# UvsY and a Nanobody: A Study in Interface Edits

The target is UvsY from Eurybiavirus: MNLETLNDMWEKDSQLNDEKLDHDSLAIPKLHAKYLRLYNNFTTLRDQAELDVKRTYRDRWEYYTGKSEKPFPMKLIKTDVAIYLEADQEYQKSVLKAKYLNQMVESIKTILSAINNRSFHIKNAVEFAKFLKGYEI

The starting binder, a nanobody, with both chains numbered sequentially: QVQLQESGGGLVQAGGSLRLSCAASGSPVSKYNVTWYRQAPGKQREWVATMLTSGLIFYASSVEGRFTLSRDNAKNTVYLQMNSLKPEDTAVYYCNLFDVFDSYWGQGTQVTVSS

Folding the sequences together gives this model.
């Protein structure tokens, strides 16, 4: 699941139908369970990606300090090692993955909050529809 | 590096069935999340179904109970079984394999449901 697919899925799931307000209200627990399963899945992936950042940092540190099988071909002083590590493409890729998955988790959390508030929106729409019908008489 | 070929589309009467295939080459299909999208002429792309690498499957409410996503790792292929087809299901169907960094699309297969 990427952010685009999550947005497409939520766009479809978030639609209300005034003629089926009772049906939409009964669907809320099912919708909540759907996005909670997504939330749990992506929370696990984010936590793993955060651990992978630490592992990648150590592996690249071993590379730049001459402690890996095929070490960096230049001998670096301590302050230069930090510069090379922060600019290392494998390290940066691991950080970007963790940040992306965290954005996914936060987006799903926002969707879950919107689902929790959906009963208030349906109730208000039903009450307004009853008001309009009473006024027309 | 991953290439996708959709197939199995065609013309079918309402109430009929089709099975779409998404054959992957260049990498195991099991390493990716799978999404089916569809797009009718003049409309925005619509999300249909997703299978995550964990095995979790999600369907759009408009197709749930009628469509079934599955995977055959030996054939490196993902399937969308479409039953009880309606004219509203008429669209070009696209398979998408993706992970955090990469996204691969097929060219699409036409599904036309006549009344």
């Amino acid at each position: 699941m990427n952010l685009e697919t999550l947005n497409d899925m939520w766009e479809k799931d978030s639609q209300l139908n005034d003629e089926k307000l009772d049906h939409d209200s009964l669907a809320i627990p099912k919708l909540h369970a759907k996005y909670l399963r997504l939330y749990n899945n992506f929370t696990t992936l984010r936590d793993q990606a955060e651990l992978d950042v630490k592992r990648t940092y150590r592996d690249r540190w071993e590379y730049y300090t001459g402690k890996s099988e095929k070490p960096f071909p230049m001998k670096l002083i301590k302050t230069d090692v930090a510069i090379y590590l922060e600019a290392d493409q494998e390290y940066q890729k691991s950080v970007l993955k963790a940040k992306y998955l965290n954005q996914m988790v936060e987006s799903i959390k926002t969707i879950l909050s919107a689902i929790n508030n959906r009963s208030f929106h349906i109730k208000n729409a039903v009450e307004f529809a009853k008001f309009l019908k009473g006024y027309e008489i | 590096q991953v290439q996708l070929q959709e197939s199995g589309g065609g013309l079918v009467q309402a109430g009929g069935s089709l099975r779409l295939s998404c054959a992957a080459s260049g990498s195991p299909v099991s390493k990716y999340n799978v999404t089916w999208y569809r797009q009718a002429p003049g409309k925005q792309r619509e999300w249909v179904a997703t299978m995550l690498t964990s095995g979790l499957i999600f369907y759009a409410s408009s197709v749930e109970g009628r469509f079934t996503l599955s995977r055959d790792n030996a054939k490196n292929t993902v399937y969308l079984q479409m039953n009880s087809l309606k004219p509203e299901d008429t669209a070009v169907y696209y398979c998408n394999l993706f992970d955090v960094f990469d996204s691969y699309w097929g060219q699409g297969t036409q599904v036309t449901v006549s009344s």

Every structure and every outcome below is a computed estimate from a prediction model; nothing was measured in a laboratory.

## K31L + I57T + D99E

Flagging K31L + I57T + D99E: probably a tighter binder than the template, which was still the starting design. All three edits were carried forward. Position 31, in CDR1, had no steady contact with the target before or after. Ile57, in CDR2, had only grazed the target's Arg37, and Thr57 lost even that. In CDR3, Asp99 had touched nothing steadily, whereas Glu99 formed a salt bridge with the target's Lys97, perhaps because its side chain is longer. Elsewhere, the binder's Tyr37 and Arg45 lost contacts with the target's Asp8, while its Leu52 and Phe98 gained contacts with Asn41 and Tyr100. The edits came together, so none can claim the gain.

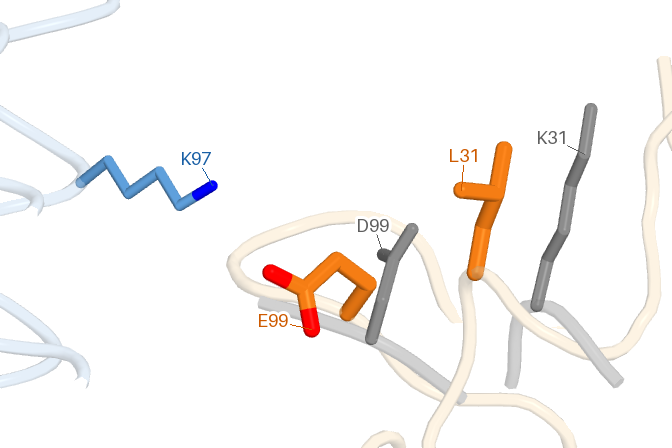
K31L + D99E in close-up, with the old side chains in gray, the new ones in orange and the target's Lys97 in blue. In every panel, a dashed line is a polar contact in that particular model; the description keeps to bonds found in a majority of the models.

## F101L

With F101L, the binder likely ranked below the template, and the edit was dropped. Phe101 sits in CDR3, where it rested against the target's Leu96. Leu101 kept that contact and added one with Lys93, so the number of neighbors does not explain the predicted loss. Leucine is smaller and has no aromatic ring, and it may have filled the site less well.

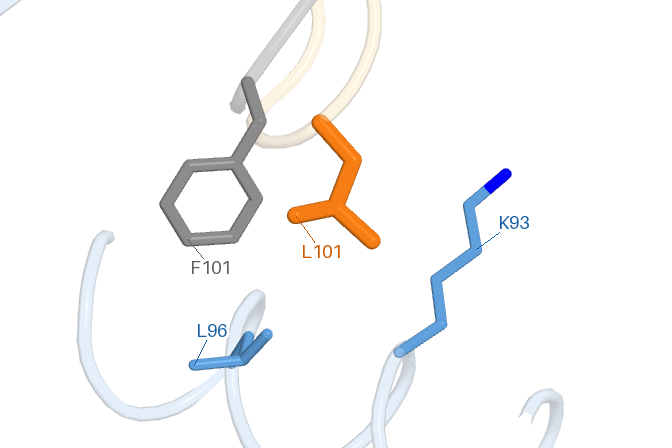
F101L in close-up, with the target's Lys93 and Leu96.

## F98W + F101E

If the predicted effect of F98W + F101E had to be summed up in a word, it would be neutral. The template stayed as it was. Both positions are in CDR3. Phe98 had lain against the target's Met1, Asn2 and Tyr100; Trp98 met Leu38, Asn41 and Phe42 instead. Glu101 gave up Leu96 and formed a salt bridge with Lys34, as opposite charges can. The whole binder had settled into a different pose, so this variant says little about either position in the original one.

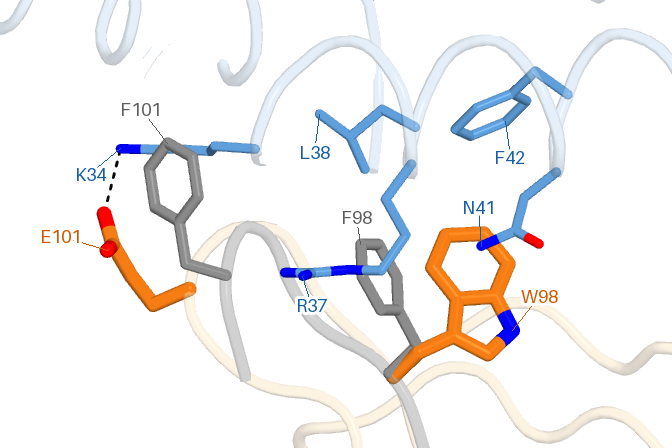
F98W + F101E in close-up, the old binder laid onto the new pose, with the target's Lys34, Arg37, Leu38, Asn41 and Phe42.

## V100A + F101Y

Predicted binding to the target was examined for the V100A + F101Y variant, and the result was a large loss relative to the template, which was kept. In CDR3, Val100 had nestled against the target's Lys97 and Tyr100, and Phe101 against Leu96. The model could not place the variant reliably, so there are no new contacts to compare. Alanine offers less surface than valine, which may have weakened the first of these contacts, but the pair cannot be separated.

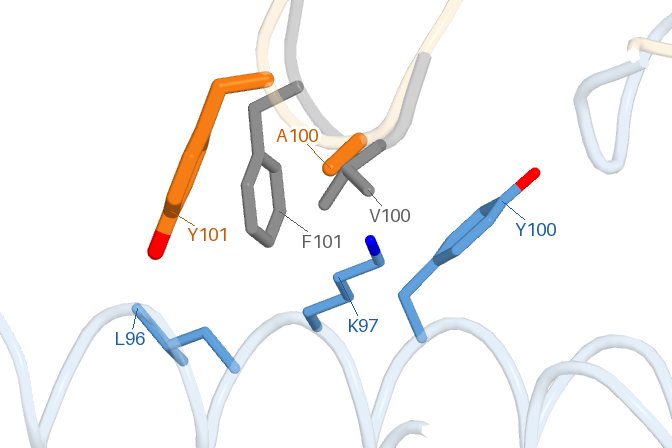
V100A + F101Y in close-up, the variant laid onto the earlier design's pose, with the target's Leu96, Lys97 and Tyr100.

## L31K + N33Q + E99D

Seemingly, the L31K + N33Q + E99D variant's affinity for the target was lower than the template's, by prediction. None of the edits was kept. Two of them, L31K and E99D, restored residues of the starting design. Lys31 in CDR1 still touched nothing steadily, and Asp99 in CDR3 kept the salt bridge with the target's Lys97. Asn33, also in CDR1, had rested on Met1; Gln33 did the same and added a side-chain hydrogen bond to that residue's backbone. On contacts alone this should not have been worse, so the reason remains open.

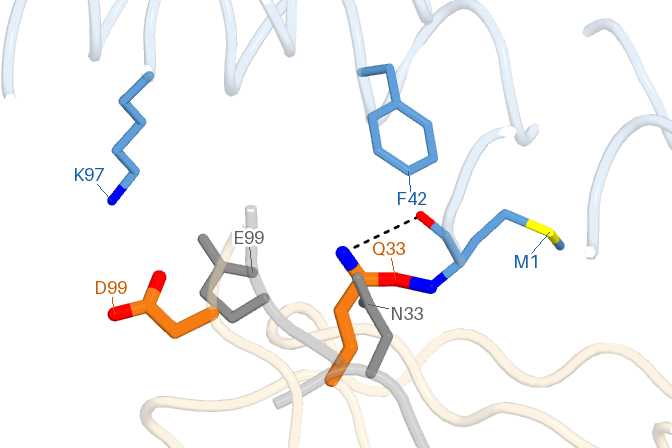
N33Q + E99D in close-up, with the target's Met1, Phe42 and Lys97.

## T53I + F58W + E99Q

Flagging T53I + F58W + E99Q: probably a much looser binder than the template, which was retained. Thr53, in CDR2, had no steady contact to lose. Its CDR2 neighbor Phe58 was well buried against the target's Met9, Lys34 and Leu38, and Glu99 in CDR3 held the salt bridge with Lys97. The variant had no dependable predicted pose. Glutamine carries no charge and so cannot form that salt bridge, which may have contributed, though the three edits were never tested apart.

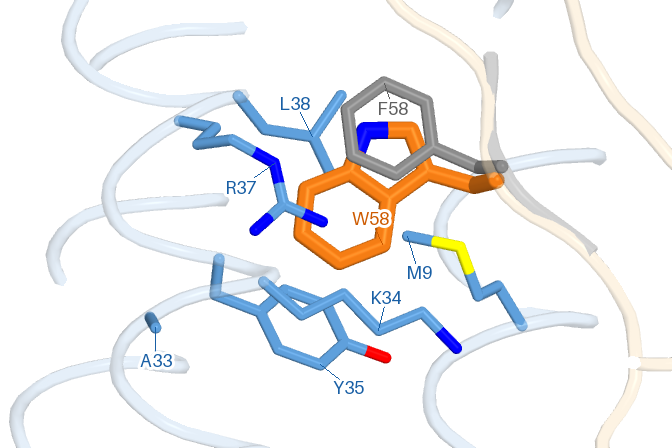
F58W in close-up, the variant laid onto the earlier design's pose, with the target's Met9, Ala33, Lys34, Tyr35, Arg37 and Leu38.

## S103N

With S103N, the binder likely ranked above the template, and Asn103 was carried forward. Position 103 lies late in CDR3 and had no steady contact with the target as serine or as asparagine. The changes appeared elsewhere: the binder's Glu46 gained a packing contact with the target's Lys12, and Tyr59 gained a hydrogen bond from its backbone to Lys34. As a single edit, S103N can be credited with the predicted gain, but the contacts do not show how it arose.

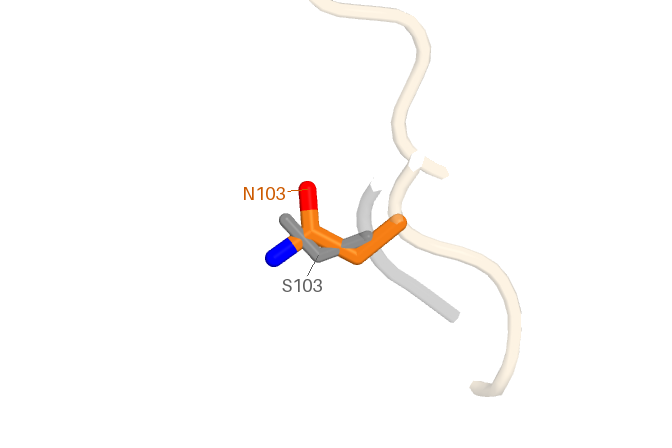
S103N in close-up, with no target residue near enough to be drawn.

## L52F + F58Q + F101Y

If the predicted effect of L52F + F58Q + F101Y had to be summed up in a word, it would be worse, and by a wide margin. The template did not change. All three positions had been in contact with the target: Leu52 in CDR2 with Asn41 and Phe42, Phe58 in CDR2 with Met9, Lys34, Arg37 and Leu38, and Phe101 in CDR3 with Lys93 and Leu96. No trustworthy pose came out for the variant. Putting polar glutamine where an aromatic ring had met Met9 and Leu38 is one plausible cause among three.

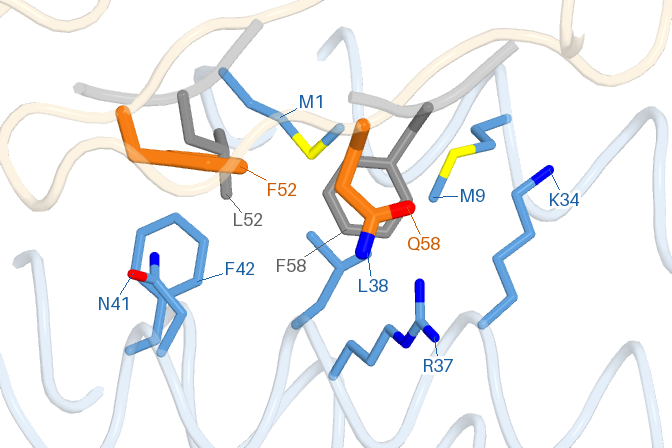
L52F + F58Q in close-up, with the target's Met1, Met9, Lys34, Arg37, Leu38, Asn41 and Phe42.

## L52I + T57S

Predicted binding to the target was examined for the L52I + T57S variant, and the result was a loss relative to the template, which stayed in place. Both edits are in CDR2. Ile52 met the same target residues as Leu52 had, Asn41 and Phe42. Thr57 had made slight contact with Arg37, and Ser57 made none. Elsewhere, the binder's Asn33 and Leu56 gained contacts with Met1 and Arg37, while Glu46 lost its packing against Lys12. Isoleucine matches leucine in size but branches differently, so shape may have mattered at position 52.

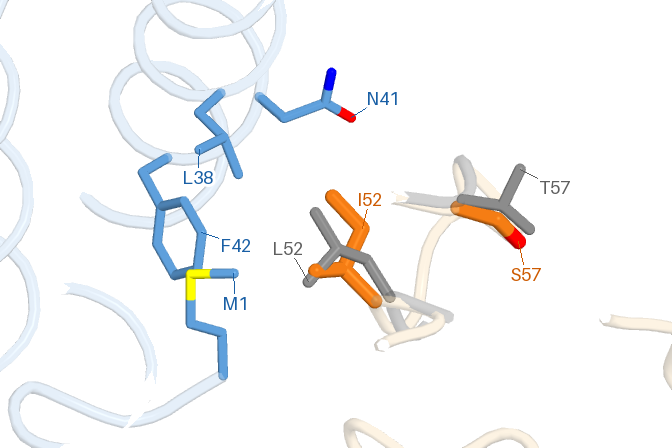
L52I + T57S in close-up, with the target's Met1, Leu38, Asn41 and Phe42.

## L52M

Seemingly, the L52M variant's affinity for the target was far lower than the template's, by prediction. The edit was not kept. Met52 in CDR2 still lay against the target's Asn41 and Phe42, exactly as Leu52 had. The one recorded loss was nearby, where the binder's Phe58 no longer packed against Lys34. Methionine is longer and more flexible than leucine, which may have disturbed the fit, but so large a predicted drop is more than the contacts explain.

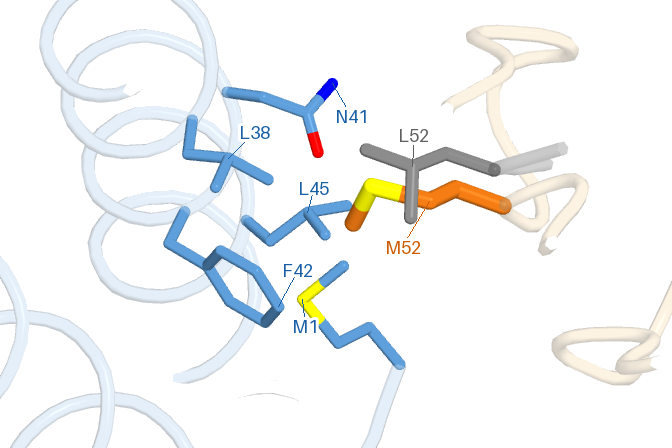
L52M in close-up, with the target's Met1, Leu38, Asn41, Phe42 and Leu45.

## L31S + E99D + N103S

Flagging L31S + E99D + N103S: probably a looser binder than the template, which was kept. Positions 31 in CDR1 and 103 in CDR3 had no steady contact before or after. Glu99, in CDR3, now only brushed the target's Lys97, and the shorter Asp99 did not reach it steadily. The binder's Phe101 gained contact with the same lysine. N103S undid an edit that had helped on its own, which may account for part of the loss, but the other two edits cannot be ruled out.

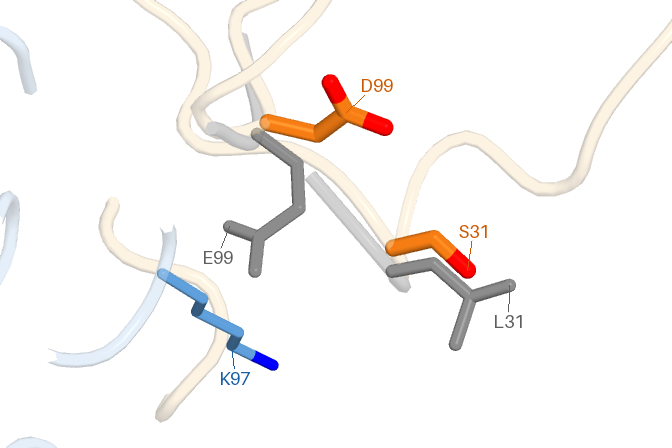
L31S + E99D in close-up, with the target's Lys97.

## T50S + F98T

With T50S + F98T, the binder likely ranked above the template, and both edits were carried forward. Thr50, in CDR2, had rested on the target's Met1; Ser50 made only slight contact with Met1 and Thr5. In CDR3, Phe98 had covered Met1, Asn2 and Tyr100. Thr98 gave up Tyr100, stayed against the other two and gained a side-chain hydrogen bond to the backbone of Met1. Phenylalanine's side chain cannot make such a bond, so this may be part of the gain. Nearby, the binder's Thr35 met Thr5, and Tyr37 and Trp47 met Asp8, while Trp47 lost Thr5 and Leu52 lost Phe42.

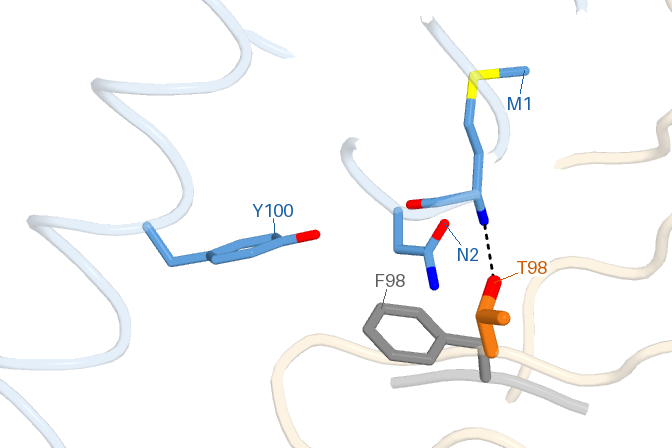
F98T in close-up, with the target's Met1, Asn2 and Tyr100.

## S54R

If the predicted effect of S54R had to be summed up in a word, it would be neutral. The template kept its serine. Ser54, in CDR2, had a hydrogen bond to the target's Asn41. Arg54 lost it and made only light contact with Asn41 and Thr44. Since this edit stood alone, that hydrogen bond was probably worth little, or the larger arginine made up for it in some way the contacts do not show.

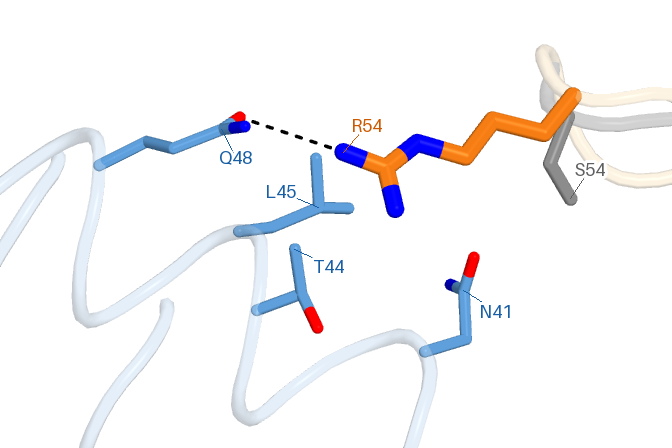
S54R in close-up, with the target's Asn41, Thr44, Leu45 and Gln48.

## N33V + T35M

Predicted binding to the target was examined for the N33V + T35M variant, and the result was a large loss relative to the template, which was retained. Both positions are in CDR1, with Asn33 against the target's Met1 and Thr35 against Thr5. The model gave no reliable pose for the variant. Both edits replaced a polar side chain with a hydrophobic one, which may suit this edge of the interface poorly. Which of the two did more harm is unknown.

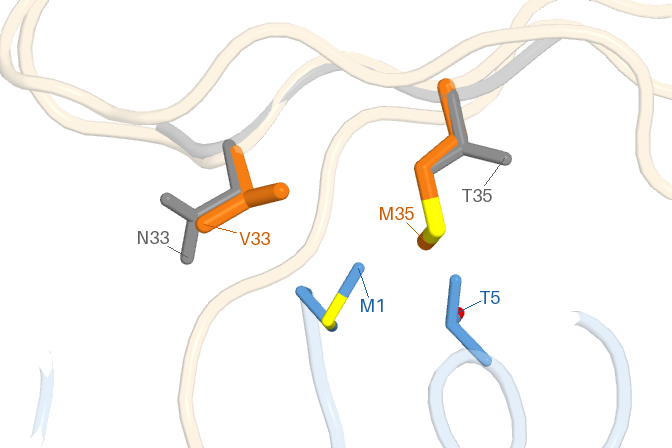
N33V + T35M in close-up, the variant laid onto the earlier design's pose, with the target's Met1 and Thr5.

## S54A + T98F + N103S

Seemingly, the S54A + T98F + N103S variant's affinity for the target was far lower than the template's, by prediction. None of the edits was kept, and two of them reversed earlier gains. Ala54 in CDR2 lost the hydrogen bond to the target's Asn41. In CDR3, Phe98 regained Tyr100 but lost Met1, including the hydrogen bond to its backbone, and Ser103 lost a slight contact with Asn2. The binder's Thr35 and Tyr37 also let go of Thr5 and Asp8. New contacts, among them a salt bridge from Glu99 to Lys97, did not make up for this. The lost hydrogen bonds are a likely factor, though no single edit can be blamed.

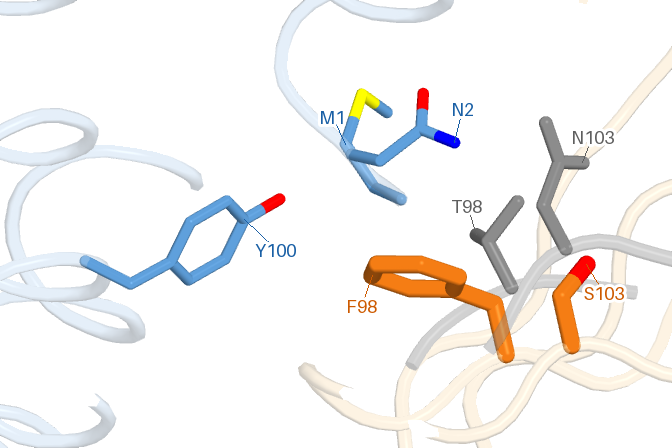
T98F + N103S in close-up, with the target's Met1, Asn2 and Tyr100.

## L56K + F101Y

Flagging L56K + F101Y: probably a much looser binder than the template, which did not change. Leu56, in CDR2, had packed against the target's Asn41, and Phe101, in CDR3, against Lys93, Leu96 and Lys97. The variant's pose could not be predicted with any assurance. Lys56 brought a positive charge to a target face already rich in lysine, so repulsion may have played a part, but F101Y was changed at the same time.

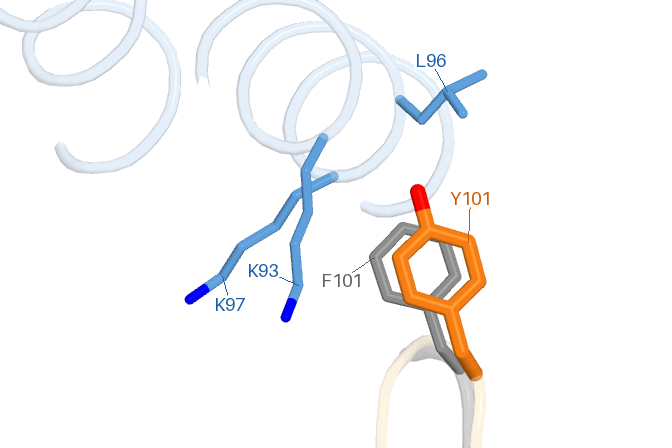
F101Y in close-up, the variant laid onto the earlier design's pose, with the target's Lys93, Leu96 and Lys97.

## N33F + F101W

With N33F + F101W, the binder likely ranked below the template, and neither edit was kept. Phe33, in CDR1, held on to the target's Met1 and added Phe42 and Leu45. Trp101, in CDR3, kept Lys93 and Lys97 but lost Leu96. Elsewhere, the binder's Leu52 gained Leu38 and its Thr98 lost Asn2. Tryptophan is bulkier than phenylalanine and may have been too large for the site, though the contribution of N33F is unknown.

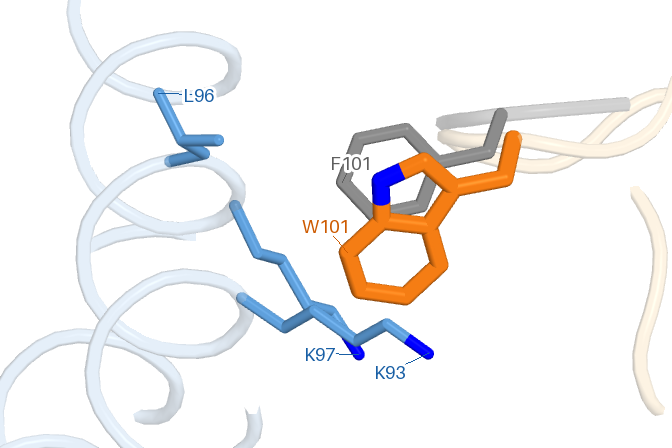
F101W in close-up, with the target's Lys93, Leu96 and Lys97.

## N96Y + T98D

If the predicted effect of N96Y + T98D had to be summed up in a word, it would be better. Both edits, in CDR3, were carried forward. Asn96 had only skimmed the target's Thr5, whereas Tyr96 formed a hydrogen bond with Asn2. Thr98 had bonded to the backbone of Met1; Asp98 bonded through its side chain to the backbones of both Met1 and Asn2 and stayed packed against them. The binder's Asn33 also gained a hydrogen bond to Met1's backbone. The added polar contacts are a likely reason for the gain, shared between the two edits.

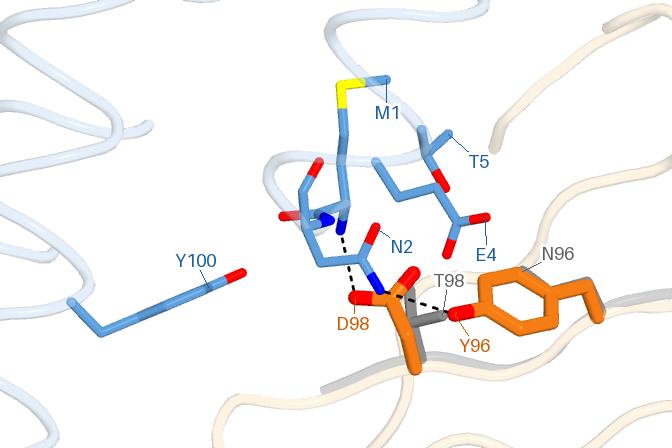
N96Y + T98D in close-up, with the target's Met1, Asn2, Glu4, Thr5 and Tyr100.

## The Best Design

That last variant was the best overall, and it was predicted to bind far better than the starting design. It differs from the start by K31L, T50S, I57T, N96Y, F98D, D99E and S103N.

The final binder: QVQLQESGGGLVQAGGSLRLSCAASGSPVSLYNVTWYRQAPGKQREWVASMLTSGLTFYASSVEGRFTLSRDNAKNTVYLQMNSLKPEDTAVYYCYLDEVFDNYWGQGTQVTVSS

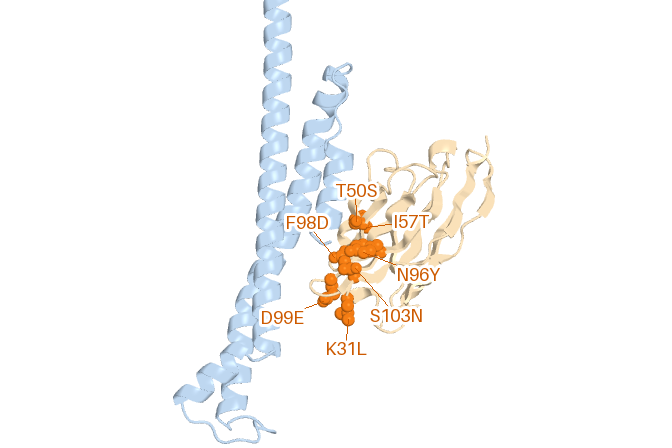
The whole final complex, with the target in pale blue, the binder in pale orange and the side chains that differ from the start as orange spheres.

## What UvsY Wants from a Binder

The predictions favor a hydrophobic center with polar contacts around it. At the center, keep Phe101 against the target's Lys93 and Leu96. Leucine was worse there on its own, and tyrosine and tryptophan appeared only in losing combinations. Keep Leu52 against Asn41 as well: methionine alone was far worse, and isoleucine and phenylalanine lost in company. Phe58, Val100 and Leu56 also fill this surface. Their replacements all lost, but never alone, so the case for them is weaker.

Near the target's first residues, the predictions favor small or medium polar side chains. Position 98 improved from phenylalanine to threonine to aspartate, each time alongside another edit, as hydrogen bonds to the backbones of Met1 and Asn2 built up. Asn33 and Thr35 belong to the same region, and no substitute tried at either one helped.

Charge needs matching. The binder's Arg45 faces Glu4 and Asp8, and its Glu46 faces Lys12; neither was ever varied, so their value is inferred from contacts alone. Glu99 is a reasonable choice near Lys97, but its salt bridge came and went and is absent from the final interface. Extra positive charge facing the target's lysines is best avoided.

Two cautions remain. Asn103 helped with no steady contact of its own, and Ser54 could become arginine at no predicted cost despite losing a hydrogen bond. Contacts are a guide to what a design needs, not a tally of its strength.